# A nanobody against a cytochrome c surface

A phenylalanine lies on a strand of the cytochrome c domain-containing protein from Komagataeibacter, with methionines and prolines for neighbours. This largely nonpolar patch is where our nanobody meets its target. All structures and binding changes here come from computation, not from laboratory measurement.

Target sequence: MKKRLLAALFSLSLPAAPALAADGAALFQTNCSACHQADGQGVPGQFPPLAGRVSKIAATPEGRQYVIAVALNGLMGPITAAGNTYASFMPPFKTLPDDQIAAILNHVAGLPSGPDATVFTAEDVAAGRKESLTPPAVIEKRKALDAQHPLP

Starting nanobody: DVQLVESGGGSVQAGGSLRLSCAASGKFYSNDAYGWFRQAPGKEREGVAAGSASGGTRYYADSVKGRFTVSLDNAENTVYLQMNSLKPEDTALYYCAALLRPRSPDKPNPRILYWGQGTQVTVSS

In silico complex, binder last:
Amino acid sequence: MKKRLLAALFSLSLPAAPALAADGAALFQTNCSACHQADGQGVPGQFPPLAGRVSKIAATPEGRQYVIAVALNGLMGPITAAGNTYASFMPPFKTLPDDQIAAILNHVAGLPSGPDATVFTAEDVAAGRKESLTPPAVIEKRKALDAQHPLP
Amino acid sequence: DVQLVESGGGSVQAGGSLRLSCAASGKFYSNDAYGWFRQAPGKEREGVAAGSASGGTRYYADSVKGRFTVSLDNAENTVYLQMNSLKPEDTALYYCAALLRPRSPDKPNPRILYWGQGTQVTVSS
């Protein structure tokens, strides 16, 4: 009884909070929100919205692969998003570690106000690095996907 | 507010060279990006070349890789596009673009995508 109660009092010092994954919200704020805004709504005519869109694109394996390719390699050229055309100029973020890219993309999939998703993994990002693309070449990948699964 | 002004466009025969310049009214900082886009008649504006002010990786469309070189002279706040071995297919209106963080005393420092007004490149056979 007393030894179990002393173990419960040492449970107040439970330092064994699970190791936190990379903080997707903080990483999004640092790397992405200057363009896409904190709520992922973008800026009309400049930066496409992410909120409510990326979660739909990421619903398929091909969509997740495309979203990873955009984050890693950037995007440079014309896209249509939410009925508007953008001459996109998004720089690549492939210098970030795989777990950080996955955390960012899971945060993005939860925007504007949902919890972070769990649909992207560091392994998915690592696999995406095997296809070396330039930002203009990512436009061709988008076109192929859009022809089979019209993107929002 | 930042302005981008392109120059150096003109007419040239196939196989020739041109150097485009883009004078920026503001300074580039290490996380800023610059690039060139082009628009041929009846086509959408496409990406041609881009770089980072930190001097890192530069990117090119497959159609221009090995022929075009993008650079920044940060002392002169000028972006260049060296275009060699020009082809008739390179005929387009060329736009400078910059992704910058202009300062605003009344607001956070968001990134803004700036465009020049374009300079015409015409390549004849």

Numbering is sequential along each chain and follows no antibody scheme. The phenylalanine is target F89, and in the starting model the binder surrounds it with A33, F37, A50, A97 and L113. To one side, the binder's CDR3 loop meets target A34, C35, Q46 and F47. To the other, binder Y59 in CDR2 rests against target P92 and P135. Every edit is to the binder, and each variant is compared with the working design, the best one so far.

## CDR3 and the base of CDR1

What happens if CDR3 takes P110E+R111F? Predicted binding is greatly reduced. P110 only grazes target A34, but R111 lies against A34 and C35 and forms a main-chain hydrogen bond with the backbone of A34. Phenylalanine could in principle keep that bond, so the edits may disturb the loop's shape. The variant cannot be placed reliably on the target, and neither edit can be singled out.

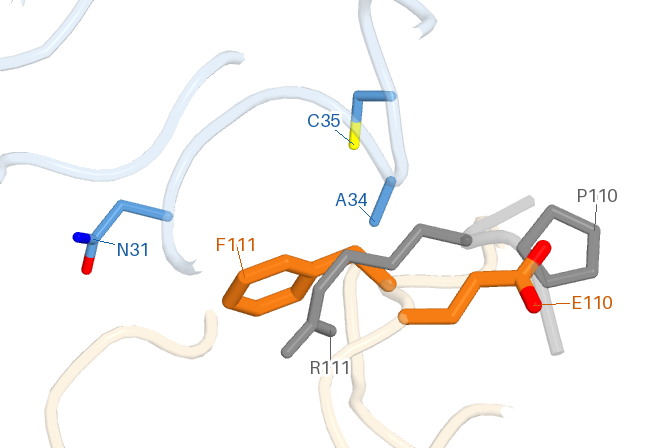
P110E+R111F beside target N31, A34 and C35, with old side chains in gray, new ones in orange and target residues in blue. Only one of the repeated predictions is pictured each time, with dashes for its possible hydrogen bonds; the text goes by what most predictions agree on, which may be fewer bonds.

How about P102I alone, earlier in the same loop? It is predicted to impair binding severely. P102 has no consistent contact with the target, yet its replacement leaves no dependable model of the complex. Contacts do not explain this, though proline restricts the backbone and may help hold CDR3 in shape.

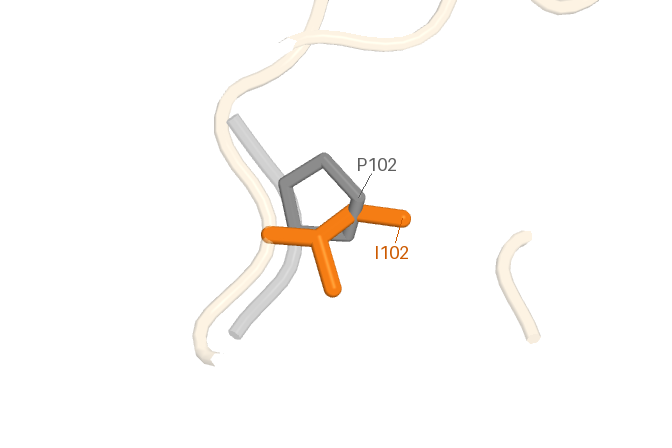
P102I, with the variant laid onto the earlier design's pose and no target residue near enough to draw.

Where does G35K+R101H, spanning CDR1 and CDR3, take us? To a far poorer predicted binder. G35 and R101 only brush target F89 and A34 respectively, and the variant's position on the target is uncertain. A long, charged lysine may not fit where glycine sits beside a nonpolar ring, although R101H could also contribute.

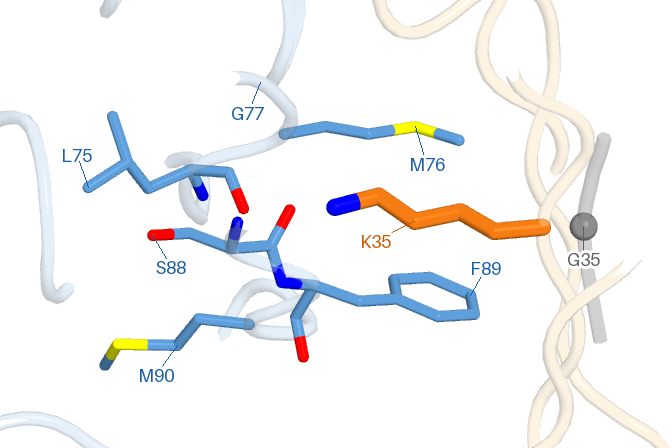
G35K laid onto the earlier design's pose, near target M76, S88, F89 and M90.

## Around target F89 and the neighbouring prolines

What do you expect from A33F+Y34M in CDR1? Predicted binding is improved, and this becomes the working design. Alanine at 33 reaches only target F89, whereas phenylalanine extends to P91 and P92 as well. Position 34 hardly meets F89 before or after. Aromatic faces pack well against proline rings, which makes A33F the likelier cause, but no variant separates the two edits.

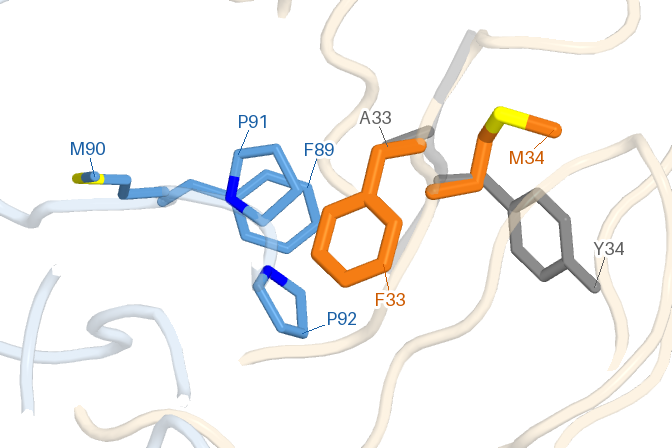
A33F+Y34M with target F89, M90, P91 and P92.

Does F33L+Y59F, in CDR1 and CDR2, move the prediction? Predicted binding is essentially unchanged, so the working design stays. L33 keeps target F89 and P91 but falls short of P92. F59 also leaves P92, retaining P135 and adding M76 and P136. Meanwhile binder T57 settles against P92, so the new packing may offset what is lost.

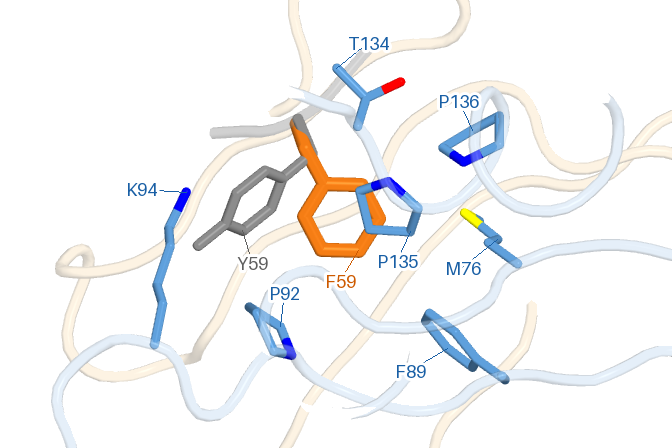
Y59F among target M76, P92, P135 and P136.

What of A97L+L113T, at the two ends of CDR3? The pair is expected to reduce affinity sharply. Both original residues touch target F89, and L113 also meets F47 and hydrogen-bonds to Q46 through its backbone. No trustworthy arrangement emerges for the variant. Leucine may crowd the space that alanine fills, while the smaller, polar threonine may cover the aromatic rings poorly.

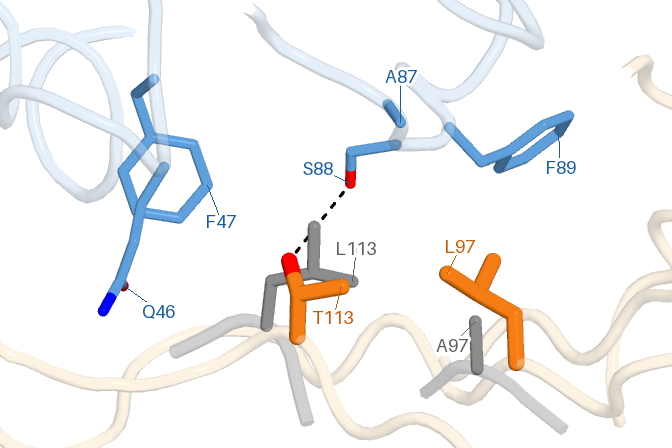
A97L+L113T with target Q46, F47, A87, S88 and F89.

How does F33V+Y59L fare? It is a much poorer predicted binder. In the working design, F33 spans target F89, P91 and P92, and Y59 bridges P92 and P135. With both rings replaced by smaller aliphatic groups, the complex is no longer modelled with confidence. Perhaps too little surface remains to cover the prolines.

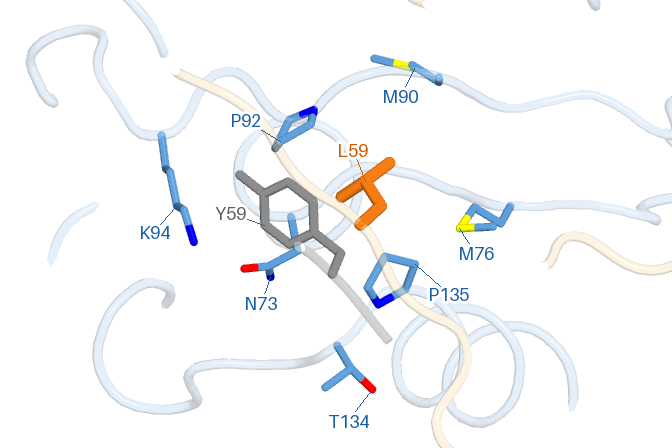
Y59L near target M76, M90, P92, K94 and P135.

And Y59I+I112G, in CDR2 and CDR3? Predicted binding is reduced. I59 still reaches target P92 and P135, and position 112 stays at the fringe of Q46 and F47. The visible loss is elsewhere, as binder L99 parts from target C35. Glycine might loosen CDR3, or isoleucine might cover the prolines less fully than a ring does.

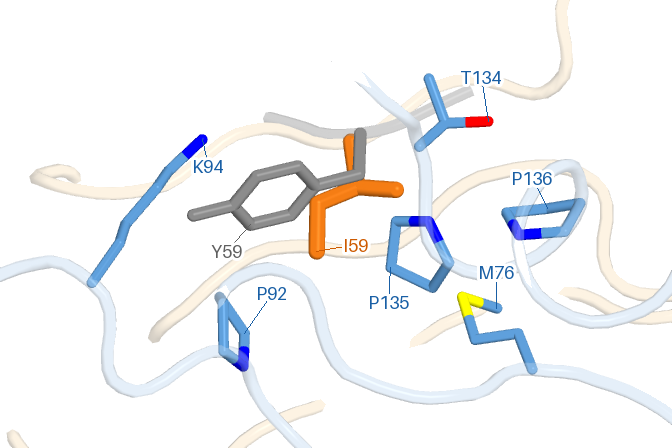
Y59I with target M76, P92, P135 and P136.

What follows from F33I+I112E? A large drop in predicted binding. I33 holds target F89 and P91 but gives up P92, E112 merely skims F47, and binder L99 again loses target C35. Leucine at 33 also gave up P92, in a variant that held level, so that loss seems an incomplete explanation. Isoleucine's branching near the backbone, or a charge beside F47, may add to the cost.

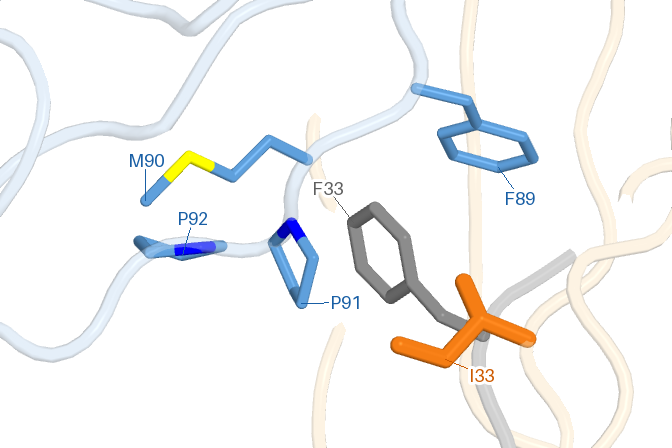
F33I beside target F89, M90, P91 and P92.

## The rim and the centre

What does P110K do on its own in CDR3? It is expected to enhance affinity, and it joins A33F+Y34M in the working design. Where proline only grazes target A34, lysine reaches Q37 and forms a hydrogen bond. A flexible polar side chain plausibly suits this rim, where its charge can stay in water. Losing this proline is therefore unlikely, in itself, to explain the outcome of P110E+R111F.

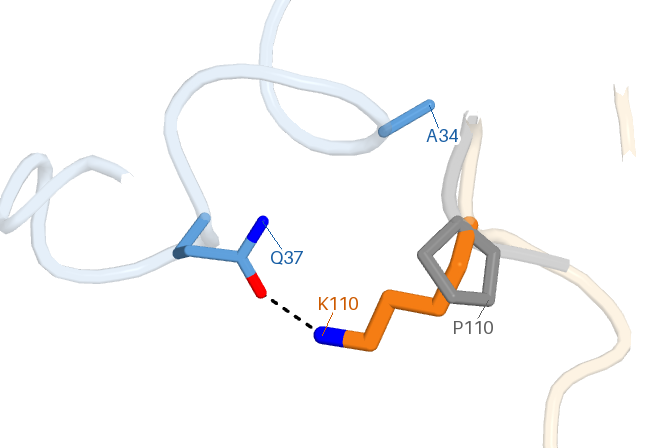
P110K with target A34 and Q37.

How would you rate F33L+L99M, in CDR1 and CDR3? This pair is predicted to impair binding heavily. L33 again misses target P92, while position 99 keeps F47 but trades C35 and P91 for F89. Since F33L was tolerated alongside Y59F, suspicion falls on the more flexible methionine. The backgrounds differ, however, and here binder T57 gains no contact with P92.

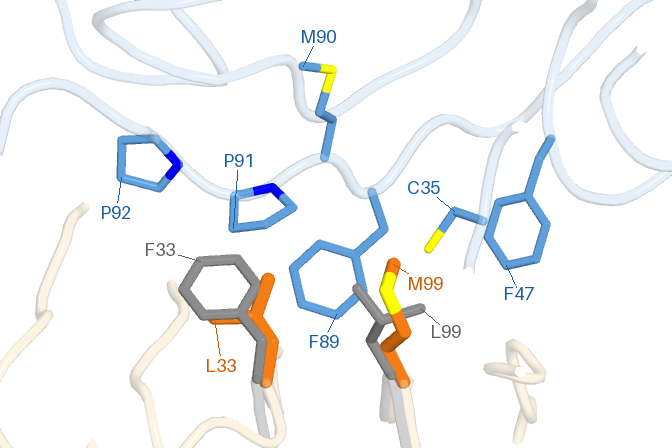
F33L+L99M among target C35, F47, F89, P91 and P92.

What comes of Y29S+S52F, in CDR1 and CDR2? The variant is a better predicted binder, and both edits are carried forward. Position 29 has no lasting contact as either residue. Serine at 52 has none either, but phenylalanine there lies against target P91 and P92, which binder F33 also touches. Another ring on these prolines is the natural explanation, though an indirect effect of Y29S remains possible.

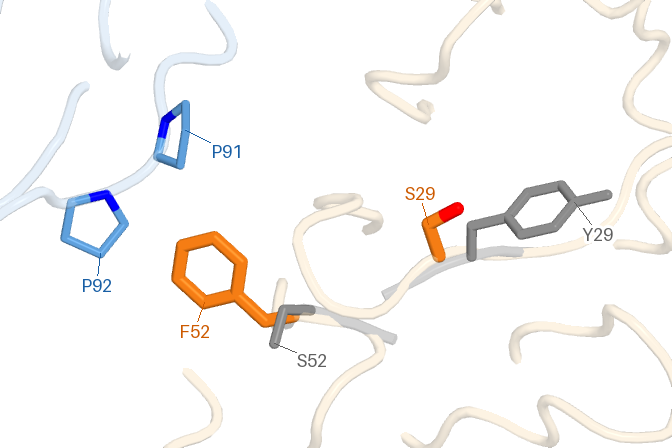
Y29S+S52F with target P91 and P92.

What if the edits are F52I+A97I, in CDR2 and CDR3? Predicted binding falls steeply. I52 loses hold of target P91 and P92, while I97 still meets F89. New contacts from binder F33 to target M90 and from binder F37 to target G77 do not make up the difference. The missing ring, extra bulk at 97, or both may be responsible.

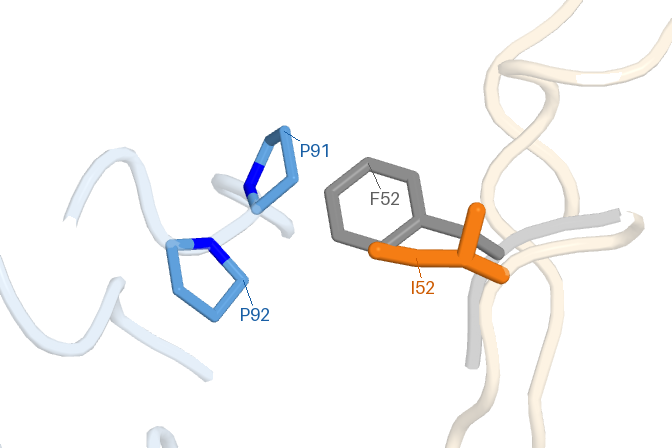
F52I beside target P91 and P92.

## The proline patch and the flank at target F47

Where does F52Y+L113I leave us? With predicted binding about the same, and the working design as it was. Y52 keeps target P91 and P92 and adds a hydrogen bond to the backbone of P92. I113 preserves its backbone bond to target Q46 and its contacts with F47 and F89, and now leans on Q46 too. Binder K110 also packs against target Q37. These conservative swaps add contacts without a predicted gain.

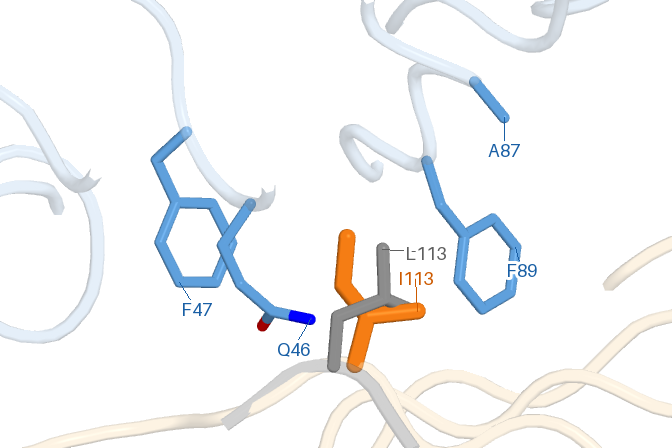
L113I with target Q46, F47, A87 and F89.

What about a larger ring in CDR1, F33W? Predicted binding is little changed, and F33 stays. Tryptophan retains target F89, P91 and P92 and extends to M90 and P135. There appears to be room for it, but phenylalanine may already supply most of the useful packing.

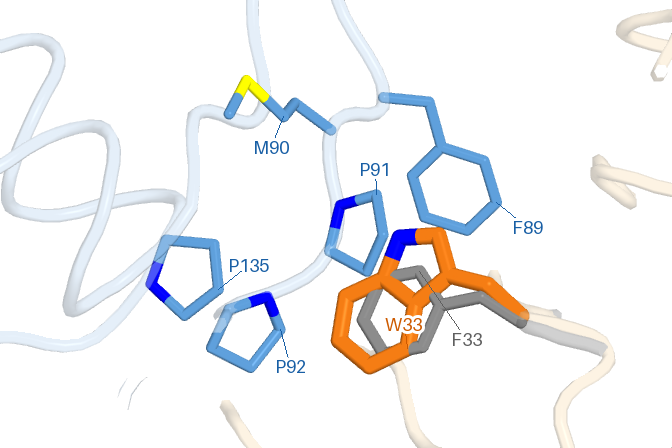
F33W among target F89, M90, P91, P92 and P135.

How does F52Y behave by itself? Expected affinity stays about level, so F52 is retained. The ring still covers target P91 and P92, and the hydrogen bond to the backbone of P92 reappears. A hydroxyl must give up bonds to water to make such a bond, which may be why the exchange comes out even.

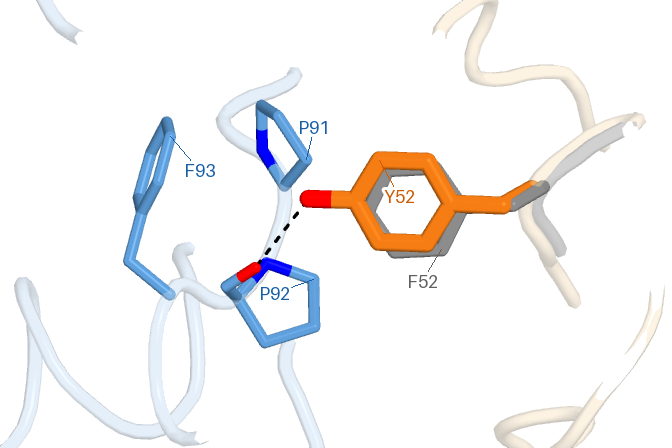
F52Y with target P91, P92 and F93.

What is your guess for Y59W+N109D, in CDR2 and CDR3? It is a comparable predicted binder and is not adopted. Y59 by now touches target P92, K94 and P135, and tryptophan keeps the prolines while exchanging K94 for T134. Position 109 scarcely reaches target A34 with either side chain. Position 59 seems to accept different aromatic rings.

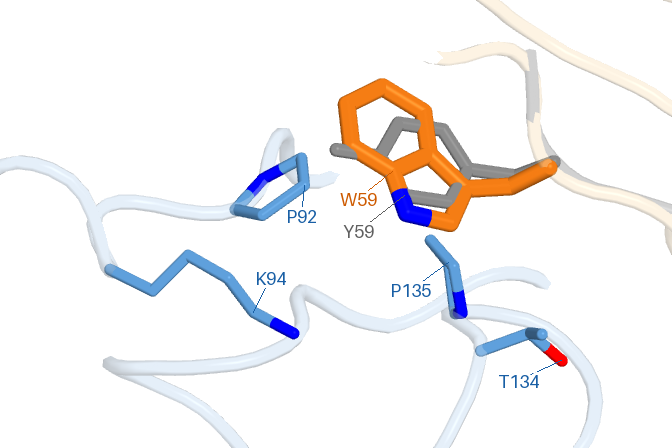
Y59W beside target P92, K94, T134 and P135.

What results from L99W+K110M, both in CDR3? Predicted binding is strongly reduced. L99 at this stage touches target F47, F89 and P91. Tryptophan keeps these, adding C35 and a hydrogen bond to the backbone of F89. Yet position 110 loses its faint contact with target A34, and binder R111 loses both its backbone bond to A34 and its packing against A34 and C35. The bulky ring may push that stretch of loop away, though K110M could share the blame.

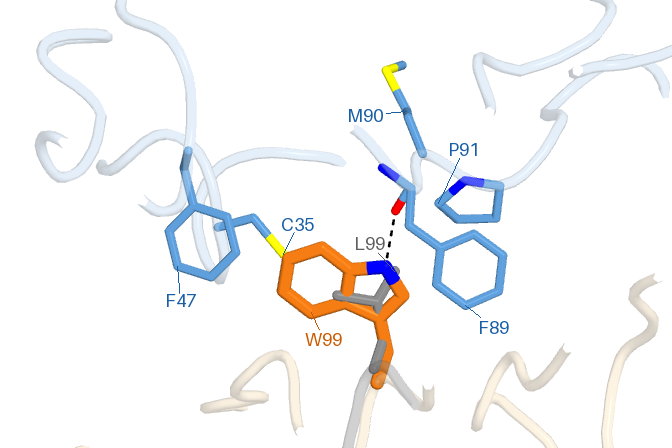
L99W among target C35, F47, F89, M90 and P91.

## The whole interface

The best design overall carries Y29S+A33F+Y34M+S52F+P110K. It is a far better predicted binder than the starting nanobody, and its interface is modelled with confidence.

Final sequence: DVQLVESGGGSVQAGGSLRLSCAASGKFSSNDFMGWFRQAPGKEREGVAAGFASGGTRYYADSVKGRFTVSLDNAENTVYLQMNSLKPEDTALYYCAALLRPRSPDKPNKRILYWGQGTQVTVSS

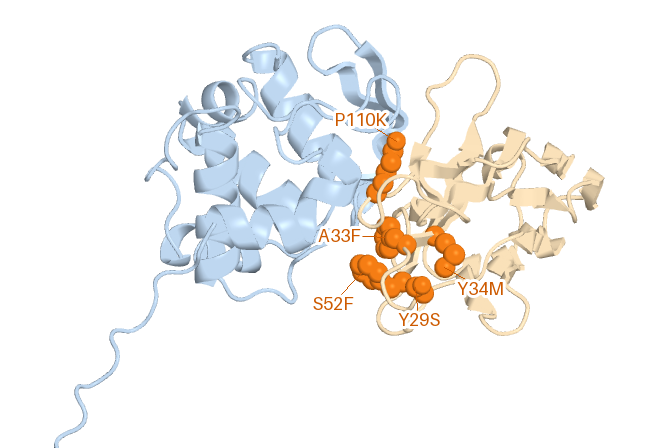
The final complex, with the target in pale blue, the binder in pale orange and side chains that differ from the start as orange spheres.

So what does this target want? The predictions favor a close nonpolar fit around target F89, supplied by binder F33, F37, A50, A97, L99 and L113. They also favor aromatic rings at binder 33 and 52 over target P91 and P92, and at binder 59 between target P92 and P135. Phenylalanine suffices at 33 and 52, and tyrosine at 59, with larger side chains bringing no clear gain.

In CDR3, the predictions favor alanine at 97, leucine at 99, proline at 102 and leucine or isoleucine at 113, along with the backbone hydrogen bonds from binder 111 and 113 to target A34 and Q46. Lysine is preferred to proline at 110, although its bond to target Q37 does not persist in the final model.

The clearest edit to avoid is P102I. Lysine at binder 35, extra bulk at 97 or 99, valine or isoleucine in place of the rings, glycine or glutamate at 112, threonine at 113 and disturbance of R111 all accompany poorer predicted binding too, but those warnings rest on paired edits.